# Mutating a nanobody against a DUF4406 domain-containing protein

The target was a DUF4406 domain-containing protein from Eubacteriales, possibly a single domain of the full protein.

Target sequence: MTNTKNKLVYICHEFGGKQENADKVAELIKKLIKVYSNICFLSPHHATGFFYHDVKYDKGMEYCLTLLDMCDEMWVFGSKSMSKGCLIEKEYCRKYKIPIVEKG

The site was largely helical, with the target's Tyr57, Met61, Leu65, Leu87, Ile88 and Tyr92 lying among the charged Asp58, Lys84, Glu91 and Lys95, and a loop contributing Gly16. The binder was a 118-residue nanobody, with numbering sequential along each chain.

Starting nanobody: EVQLVESGGGLVQPGGSLRLSCTASGMIGFIYYMGWYRQAPGNQRELAATIFVFDTTNYADSVKGRFTISRDKNTVYLQMNSLKPEDTAVYYCHLESFNGDDDTADYWGQGTQVTVSS

Folding the sequences together gives this model.
Amino acid sequence: MTNTKNKLVYICHEFGGKQENADKVAELIKKLIKVYSNICFLSPHHATGFFYHDVKYDKGMEYCLTLLDMCDEMWVFGSKSMSKGCLIEKEYCRKYKIPIVEKG
Amino acid sequence: EVQLVESGGGLVQPGGSLRLSCTASGMIGFIYYMGWYRQAPGNQRELAATIFVFDTTNYADSVKGRFTISRDKNTVYLQMNSLKPEDTAVYYCHLESFNGDDDTADYWGQGTQVTVSS
Repeated sequence: MTNTKNKLVYICHEFGGKQENADKVAELIKKLIKVYSNICFLSPHHATGFFYHDVKYDKGMEYCLTLLDMCDEMWVFGSKSMSKGCLIEKEYCRKYKIPIVEKG
Repeated sequence: EVQLVESGGGLVQPGGSLRLSCTASGMIGFIYYMGWYRQAPGNQRELAATIFVFDTTNYADSVKGRFTISRDKNTVYLQMNSLKPEDTAVYYCHLESFNGDDDTADYWGQGTQVTVSS
């Protein structure tokens, strides 16, 4: 019996509560699923980001880290301008040994 | 208003120990790191130790193995063992917090004097 479970990958990308960043991640994931048939991509921007302005920043980050904790690894996009959320997520991954993959 | 209150400084003989503490109060935001800088007379302020949001630590080479930084919520501690005269300085608590992806703040304590002499 084989385990056919997809790898769950957290998308680390700048957000700042801006719809344009959520749209960029949506288009990114649409491209990624054409290449990686065995990966389920998790977008925090679309899971919890739509209420970014309805909660305090630390609570929003708590939700993101809860989602990240479930993932097999984190893929980082847009590394030129590292957001503070991505810095926190990277520190979390380092602490809990979640692989980080820099995709640029 | 955010305030950092340091304590635990003092006079100690070489080879002795001190434990510094710093408590942050007020509307702090998401704490990214807390740490200790020190400034000896005539010198620039330099990093001694930092502890990041998930307890990863970083130490200056000059204190590594002798100093231990730790954190309990909004309070950071610096355990200083095997103290040398070269450790004599004013020690400043430092905190960096985030209120948004592009919204950061730095806070500094008033400093606490550590003097290591015979």

Initially, the nanobody engaged the site through Phe30 and Tyr32 in CDR1, Phe52 and Phe54 in CDR2, and Phe98, Asp101 and Thr104 in CDR3. All structures and binding effects here were computed, not measured. Each variant was compared with the parent sequence, the best design up to then, and replaced it only if predicted to be better. Mutations always refer to the nanobody.

## Gly29→Ser/Phe52→Leu/Gly100→Asp

Gly29→Ser/Phe52→Leu/Gly100→Asp was predicted to enhance affinity and became the parent sequence. Ser29 made a new, glancing contact with the target's Asp58, Leu52 lay against Glu91 as the phenylalanine had, and Asp100 remained peripheral. The nanobody's Phe98 shifted from the target's Tyr57 to Leu87. Replacing two glycines may have stiffened the loops, but no single mutation could be credited.

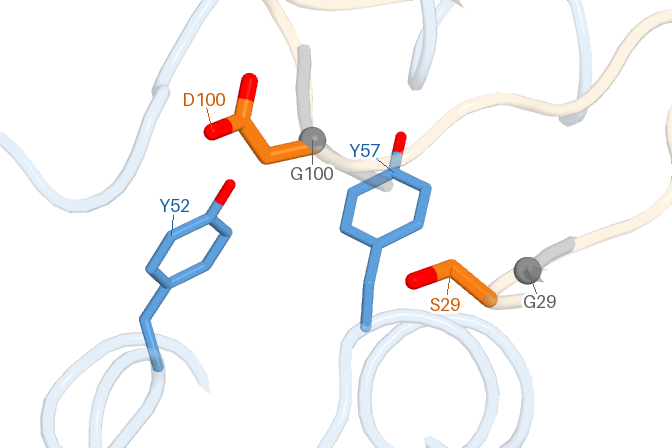
Gly100→Asp and Gly29→Ser with the target's Tyr52 and Tyr57; old side chains are gray, new ones orange and target residues blue. Only one of the repeated predictions is pictured each time, with dashes for its possible hydrogen bonds; the discussion ignores those that don't recur across predictions.

## Tyr32→Phe/Phe54→Glu/Asp101→Ile

Modelled against the target, Tyr32→Phe/Phe54→Glu/Asp101→Ile showed a large loss in affinity and could not be placed reliably. Phe54 had covered the target's Leu65, Ile88, Glu91, Tyr92 and Lys95, a mostly nonpolar surface where a carboxylate would fit poorly. Asp101 had hydrogen-bonded to the target's Tyr57 and the backbone of Gly16 and Gly85, which an isoleucine side chain cannot do.

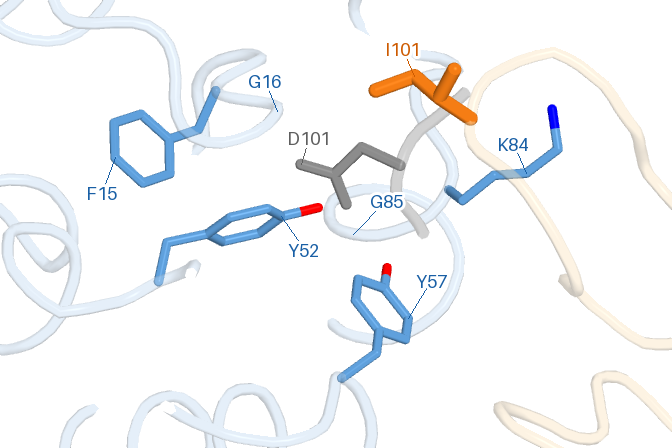
Asp101→Ile laid onto the earlier pose, with the target's Gly16, Tyr57 and Gly85.

## Phe30→Val/Phe54→Leu/Asp101→Tyr

When Phe30→Val/Phe54→Leu/Asp101→Tyr entered the parent sequence, predicted binding declined sharply. No dependable complex emerged. Phe30 had spanned the target's Tyr57, Asp58, Met61 and Ile88. Valine and leucine kept the hydrophobicity of the rings with less reach, while tyrosine put bulk where a small carboxylate had been.

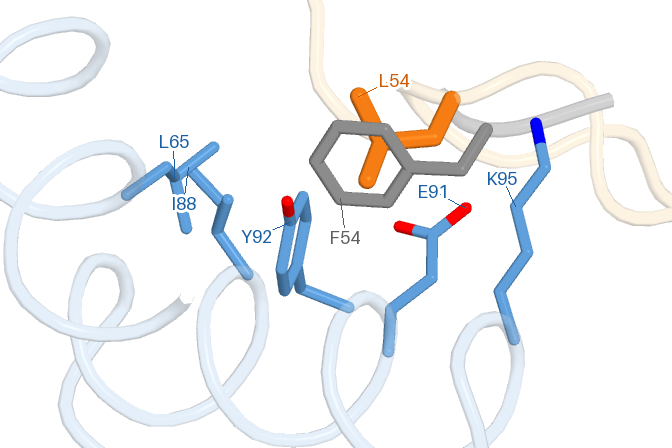
Phe54→Leu with the target's Leu65, Ile88 and Tyr92.

## Phe54→His/Phe98→Tyr

Phe54→His/Phe98→Tyr came out as strongly affinity-lowering in the prediction, with its position on the target uncertain. Phe98 had rested against the target's Lys84, Leu87 and Ile88. Both replacements kept a ring but added polarity, so aromaticity alone was apparently insufficient at one or both positions.

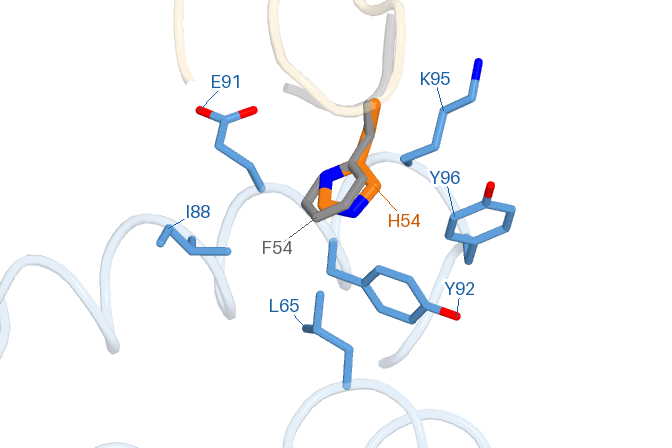
Phe54→His superposed on the earlier pose, with the target's Leu65, Tyr92 and Lys95.

## Tyr32→Ile/Leu52→Lys/Phe98→Leu

For Tyr32→Ile/Leu52→Lys/Phe98→Leu, the calculation gave a steep loss in affinity. The binding mode was unresolved. Tyr32 and Phe98 had shared the target's Leu87 and Ile88, which smaller aliphatic side chains may have covered poorly. Any attraction between Lys52 and the target's Glu91 evidently did not rescue the variant.

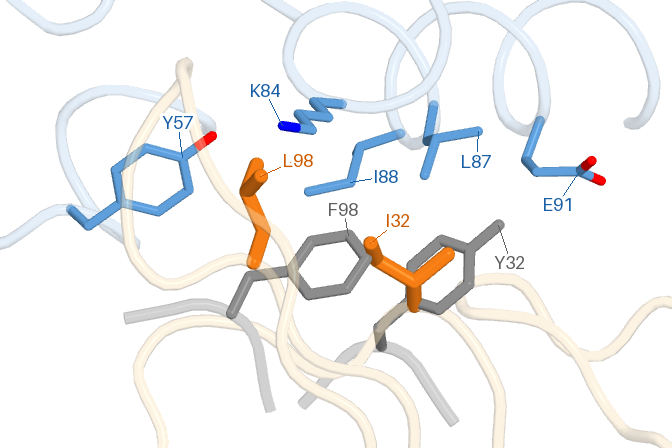
Phe98→Leu and Tyr32→Ile with the target's Lys84, Leu87 and Ile88.

## Phe54→Thr/Asp100→Gln/Asp101→Phe

With Phe54→Thr/Asp100→Gln/Asp101→Phe introduced, modelled binding fell heavily and no convincing placement remained. Threonine offered little of the surface Phe54 had presented, and Phe101 had no side-chain hydrogen bonds to give. Both seemed likelier causes than the change at Asp100, which had only grazed the target.

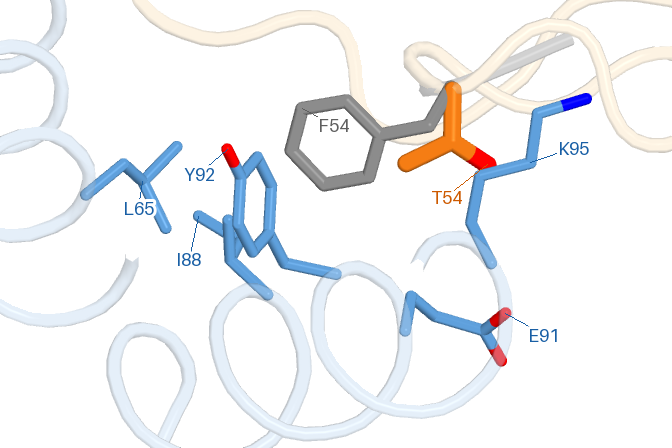
Phe54→Thr on the earlier pose, with the target's Leu65, Ile88 and Tyr92.

## Ser29→Lys/Tyr32→Trp

Ser29→Lys/Tyr32→Trp was predicted to preserve affinity and was not carried forward. Trp32 met the target's Leu87, Ile88 and Glu91 just as tyrosine had, suggesting room for a larger ring. Position 29 went from brushing the target's Asp58 to forming a backbone-to-backbone hydrogen bond with it, a bond that does not use the lysine's charge.

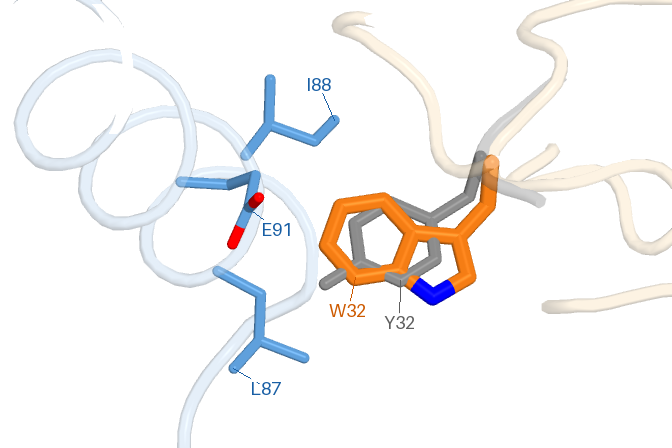
Tyr32→Trp with the target's Leu87, Ile88 and Glu91.

## Phe30→Leu/Phe54→Gln

Set against the target, Phe30→Leu/Phe54→Gln gave a large computed loss in affinity. Its orientation could not be established. The two rings had reached the target's Ile88 and, between them, Met61, Leu65 and Tyr92. A smaller leucine and a flexible, polar glutamine probably left that surface poorly buried.

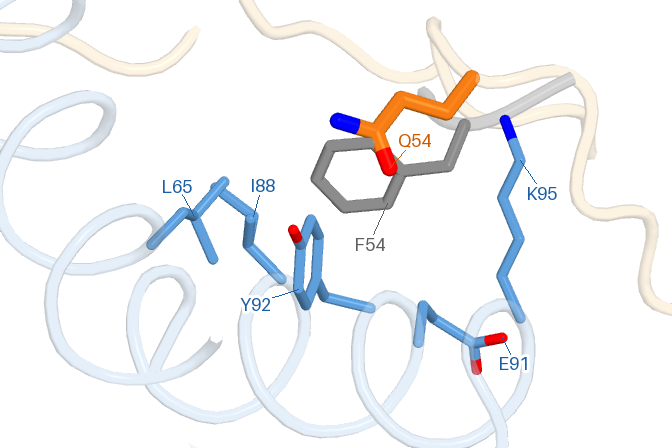
Phe54→Gln with the target's Leu65, Ile88 and Tyr92.

## Val53→Lys/Asp100→Ile/Asp102→Tyr

On introducing Val53→Lys/Asp100→Ile/Asp102→Tyr, predicted binding dropped steeply, leaving no trustworthy complex. All three original residues had touched the target only lightly, so lost contacts did not explain this. Removing two negative charges near the target's Lys84, or disturbing the loop around the nanobody's Asp101, might have contributed.

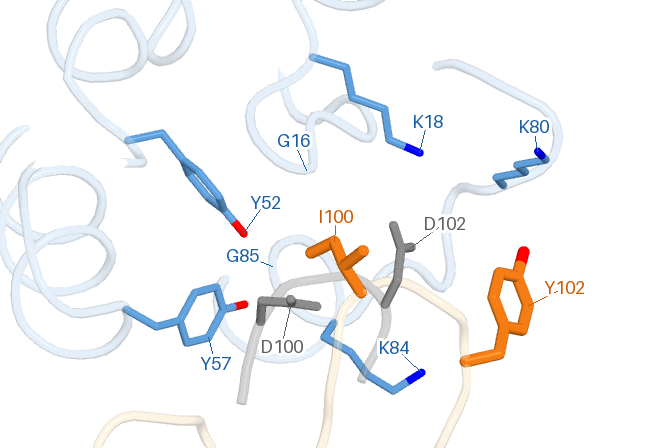
Asp100→Ile and Asp102→Tyr overlaid on the earlier pose, with the target's Lys18, Tyr57 and Lys84.

## Tyr32→Lys/Phe98→Trp/Asp101→Leu

Tyr32→Lys/Phe98→Trp/Asp101→Leu was modelled as severely affinity-lowering and had no well-defined binding mode. Lysine put a charge where a ring had met the target's Leu87 and Ile88, tryptophan may have crowded the same patch, and leucine removed the hydrogen-bonding carboxylate. Any of these could have sufficed.

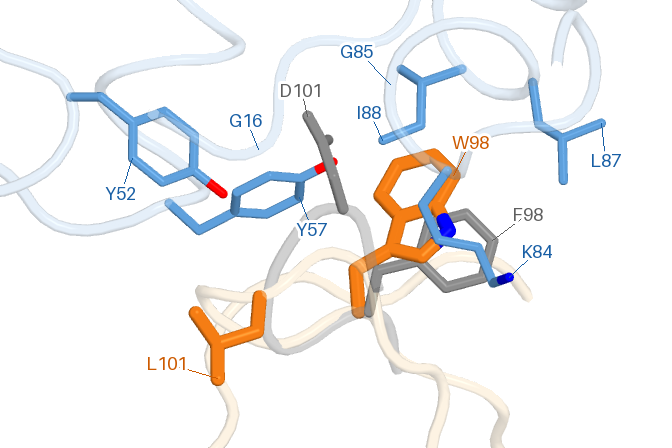
Phe98→Trp and Asp101→Leu on the earlier pose, with the target's Gly16, Gly85, Leu87 and Ile88.

## Tyr32→Phe/Leu52→Tyr/Thr56→Ser

Tyr32→Phe/Leu52→Tyr/Thr56→Ser showed essentially no change in computed affinity, so the parent sequence stayed. Phe32 kept the tyrosine's contacts, implying that the hydroxyl was dispensable. Tyr52 still lay against the target's Glu91, and Ser56 hydrogen-bonded to that glutamate, whereas threonine had skimmed Lys95. Possibly offsetting this, the nanobody's Phe30 and Thr104 lost their packing with the target's Tyr57 and Lys84, respectively.

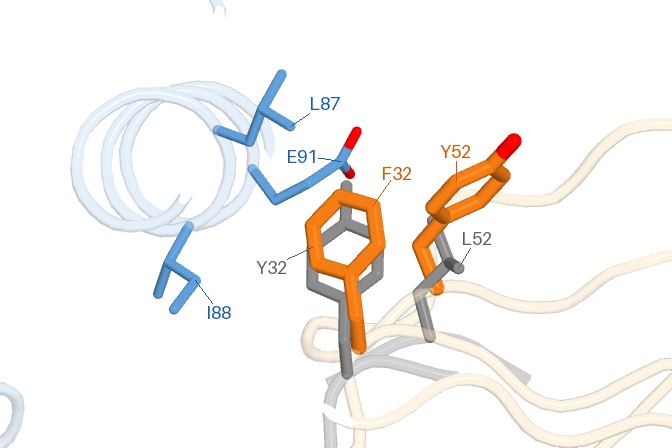
Tyr32→Phe and Leu52→Tyr with the target's Leu87, Ile88 and Glu91.

## Asp100→Ser/Asp101→Trp

When Asp100→Ser/Asp101→Trp was introduced, expected binding declined greatly and the placement became unreliable. The hydrophobic contact residues were all unchanged, which pointed to this stretch of CDR3. Tryptophan probably could not substitute for a compact hydrogen-bond acceptor against the target's Gly16 and Gly85, although the loss of Asp100 may also have mattered.

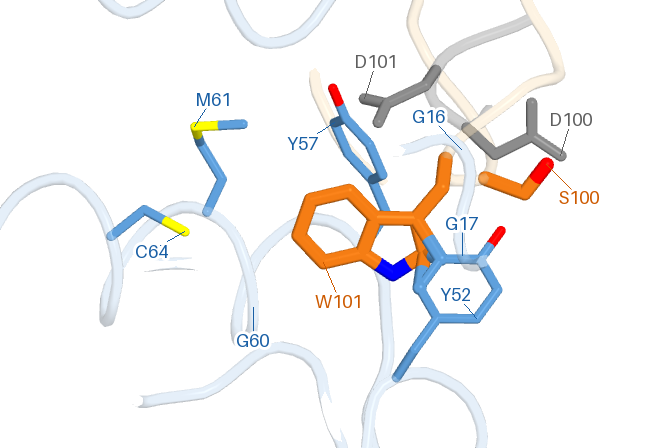
Asp101→Trp and Asp100→Ser with the target's Gly16, Tyr52 and Tyr57.

## Phe98→Asn/Asp100→Gly/Asp101→Glu

Phe98→Asn/Asp100→Gly/Asp101→Glu was predicted to lower affinity drastically, and its pose was doubtful. Gly100 merely restored the starting residue. Glutamate kept the charge at 101 but may have been too long for the aspartate's hydrogen bonds, while asparagine removed the ring from the target's Leu87 and Ile88.

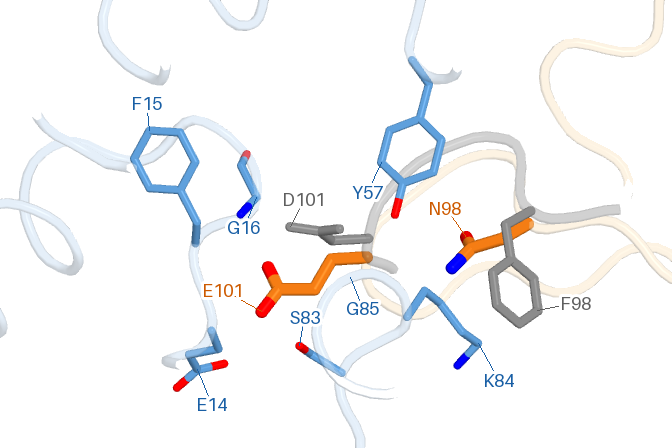
Asp101→Glu and Phe98→Asn superposed on the earlier pose, with the target's Gly16, Lys84 and Gly85.

## Phe30→Tyr/Asn99→Val/Thr104→Ser

Against the target, Phe30→Tyr/Asn99→Val/Thr104→Ser gave a predicted gain in affinity and became the parent sequence. Tyr30 retained the contacts with the target's Tyr57, Asp58, Met61 and Ile88. Val99 grazed Tyr57 as asparagine had, and Ser104 touched Lys84 more lightly than threonine. These contacts did not account for the gain, though valine might have restrained CDR3 usefully.

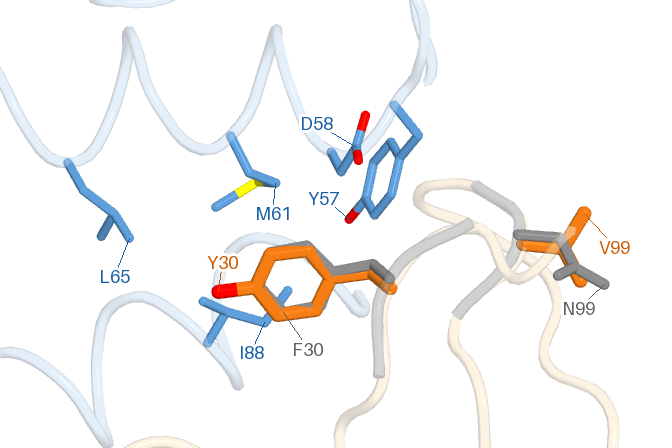
Phe30→Tyr and Asn99→Val with the target's Tyr57, Asp58, Met61 and Ile88.

## Leu52→Phe/Phe98→Lys

With Leu52→Phe/Phe98→Lys in the parent sequence, modelled binding deteriorated sharply and no credible complex formed. Phe52 had been accommodated in the starting design, making Lys98 the likelier cause. It replaced a ring with a positive charge beside the target's Lys84 and the nonpolar Leu87 and Ile88.

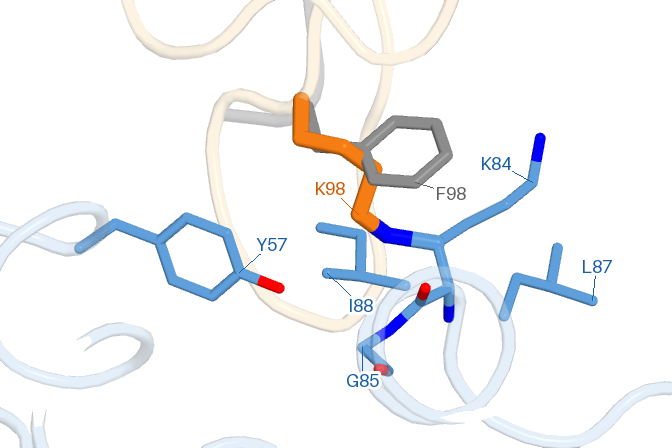
Phe98→Lys with the target's Lys84, Leu87 and Ile88.

## Tyr30→Glu/Asp101→Asn

Tyr30→Glu/Asp101→Asn emerged from the modelling as strongly affinity-lowering, with an uncertain placement. Glutamate removed the ring from the target's Met61 and brought a like charge toward Asp58. Asparagine kept the size of Asp101 but exchanged an acceptor oxygen for a donor, probably a poorer match for backbone NH groups. The two effects could not be separated.

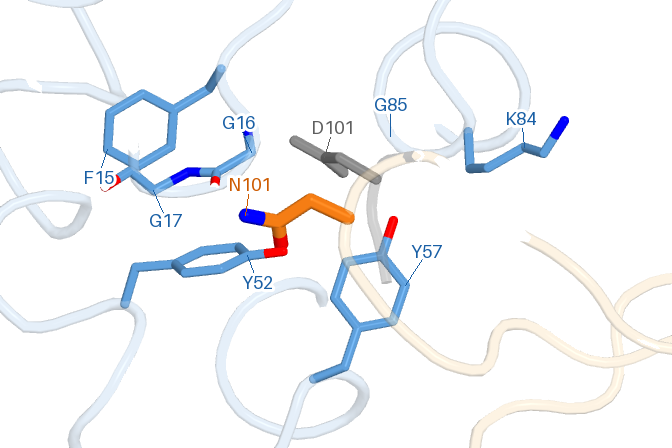
Asp101→Asn on the earlier pose, with the target's Gly16, Tyr57 and Gly85.

## Tyr33→Ala/Thr56→Ser

Tyr33→Ala/Thr56→Ser showed a gain in computed affinity and became the parent sequence. Neither residue at 33 made steady target contact. Thr56, which in this parent hydrogen-bonded to the target's Glu91, gave way to a serine that only brushed Glu91 and Arg94. The nanobody's Asp55 gained a salt bridge to the target's Lys95, while Phe54 lost its packing with Ile88 and Asp101 its packing with Tyr57. The benefit was plausibly indirect, through a resettling of CDR2.

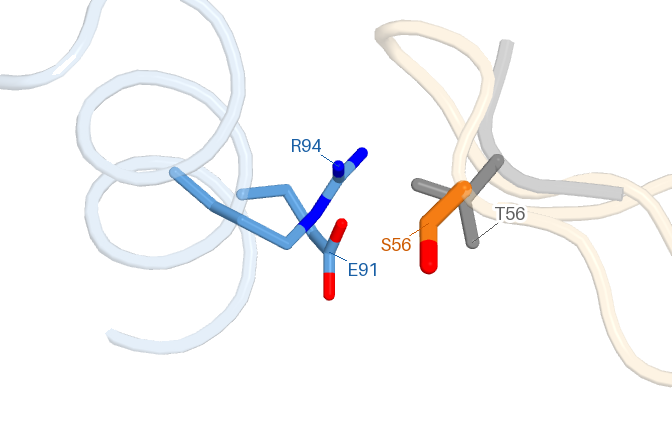
Thr56→Ser with the target's Glu91 and Arg94.

## Phe98→Tyr/Val99→Ser/Asp102→Trp

Once Phe98→Tyr/Val99→Ser/Asp102→Trp was introduced, predicted binding fell steeply and the binding mode was again undetermined. Val99 and Asp102 had made only marginal contacts. The added hydroxyl may have suited the target's Leu87 and Ile88 poorly, but, as earlier, removing Asp102 could also have unsettled CDR3.

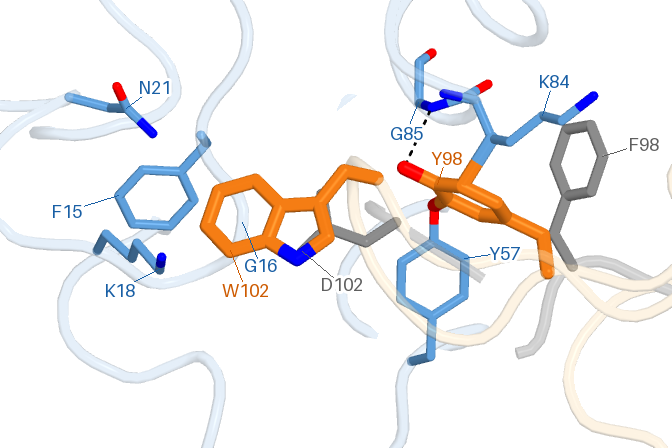
Phe98→Tyr and Asp102→Trp with the target's Lys18, Tyr57 and Lys84.

## Val53→Asn/Ser104→Trp

Val53→Asn/Ser104→Trp was predicted to lower affinity greatly. Asn53 hydrogen-bonded to the target's Glu91 where valine had packed, and Trp104 leaned more fully on Lys84. Among other shifts, the nanobody's Tyr32 gained a hydrogen bond to Glu91 but left Ile88, Leu52 left Glu91, and Asp55 lost its salt bridge to Lys95. The new contacts apparently did not repay those surrendered.

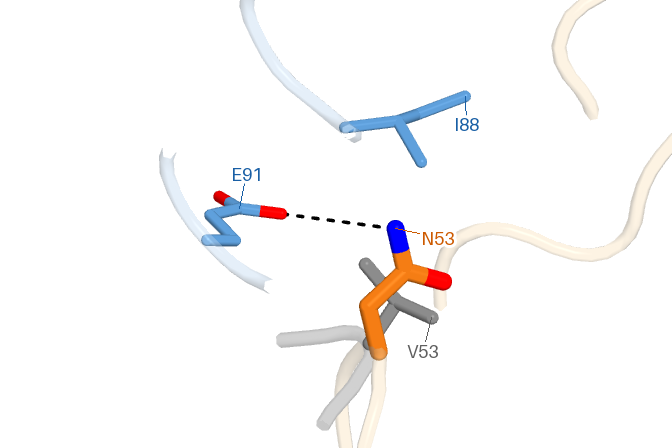
Val53→Asn with the target's Ile88 and Glu91.

## The resulting design

The best design carried Gly29→Ser/Phe30→Tyr/Tyr33→Ala/Phe52→Leu/Thr56→Ser/Asn99→Val/Gly100→Asp/Thr104→Ser. It was predicted to bind far better than the starting nanobody, with a confidently modelled interface.

Final sequence: EVQLVESGGGLVQPGGSLRLSCTASGMISYIYAMGWYRQAPGNQRELAATILVFDSTNYADSVKGRFTISRDKNTVYLQMNSLKPEDTAVYYCHLESFVDDDDSADYWGQGTQVTVSS

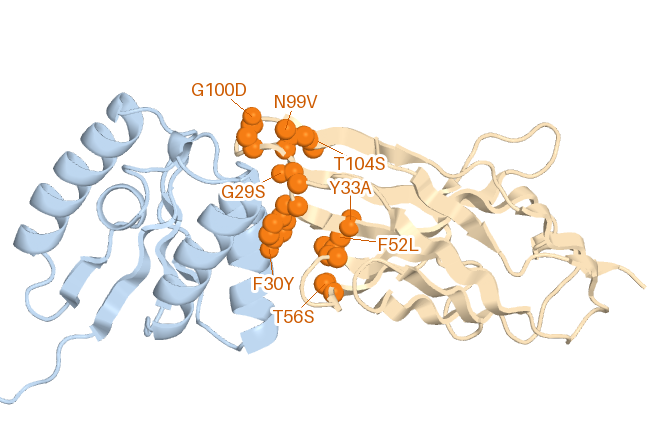
The final complex, with the target pale blue, the nanobody pale orange and side chains differing from the start as orange spheres.

## What this target wants from a binder

The predictions favored aromatic coverage of the target's helical surface: nanobody Phe54 over Leu65 and Tyr92, Phe98 over Leu87 and Ile88, and tyrosine or phenylalanine at 30 over Tyr57 and Met61. Position 32 accepted tyrosine, phenylalanine or tryptophan, and position 52 accepted leucine or a ring against the target's Glu91. The polar anchor was the nanobody's Asp101, hydrogen-bonded to the target's Gly16, Gly85 and Tyr57, with main-chain bonds also reaching Tyr52 and Lys84. At the edge, Val53 packed against the target's Glu91 and Asp55 paired with Lys95.

Every variant that replaced Phe54, Phe98 or Asp101 fared far worse in the models, even with conservative substitutions, although none of these mutations was tested alone. The predictions also disfavored variants with nonaromatic residues at 30 or 32, polar residues at 53, or large rings at 102 or 104. They favored keeping the central rings and Asp101 in place and making modest changes around them.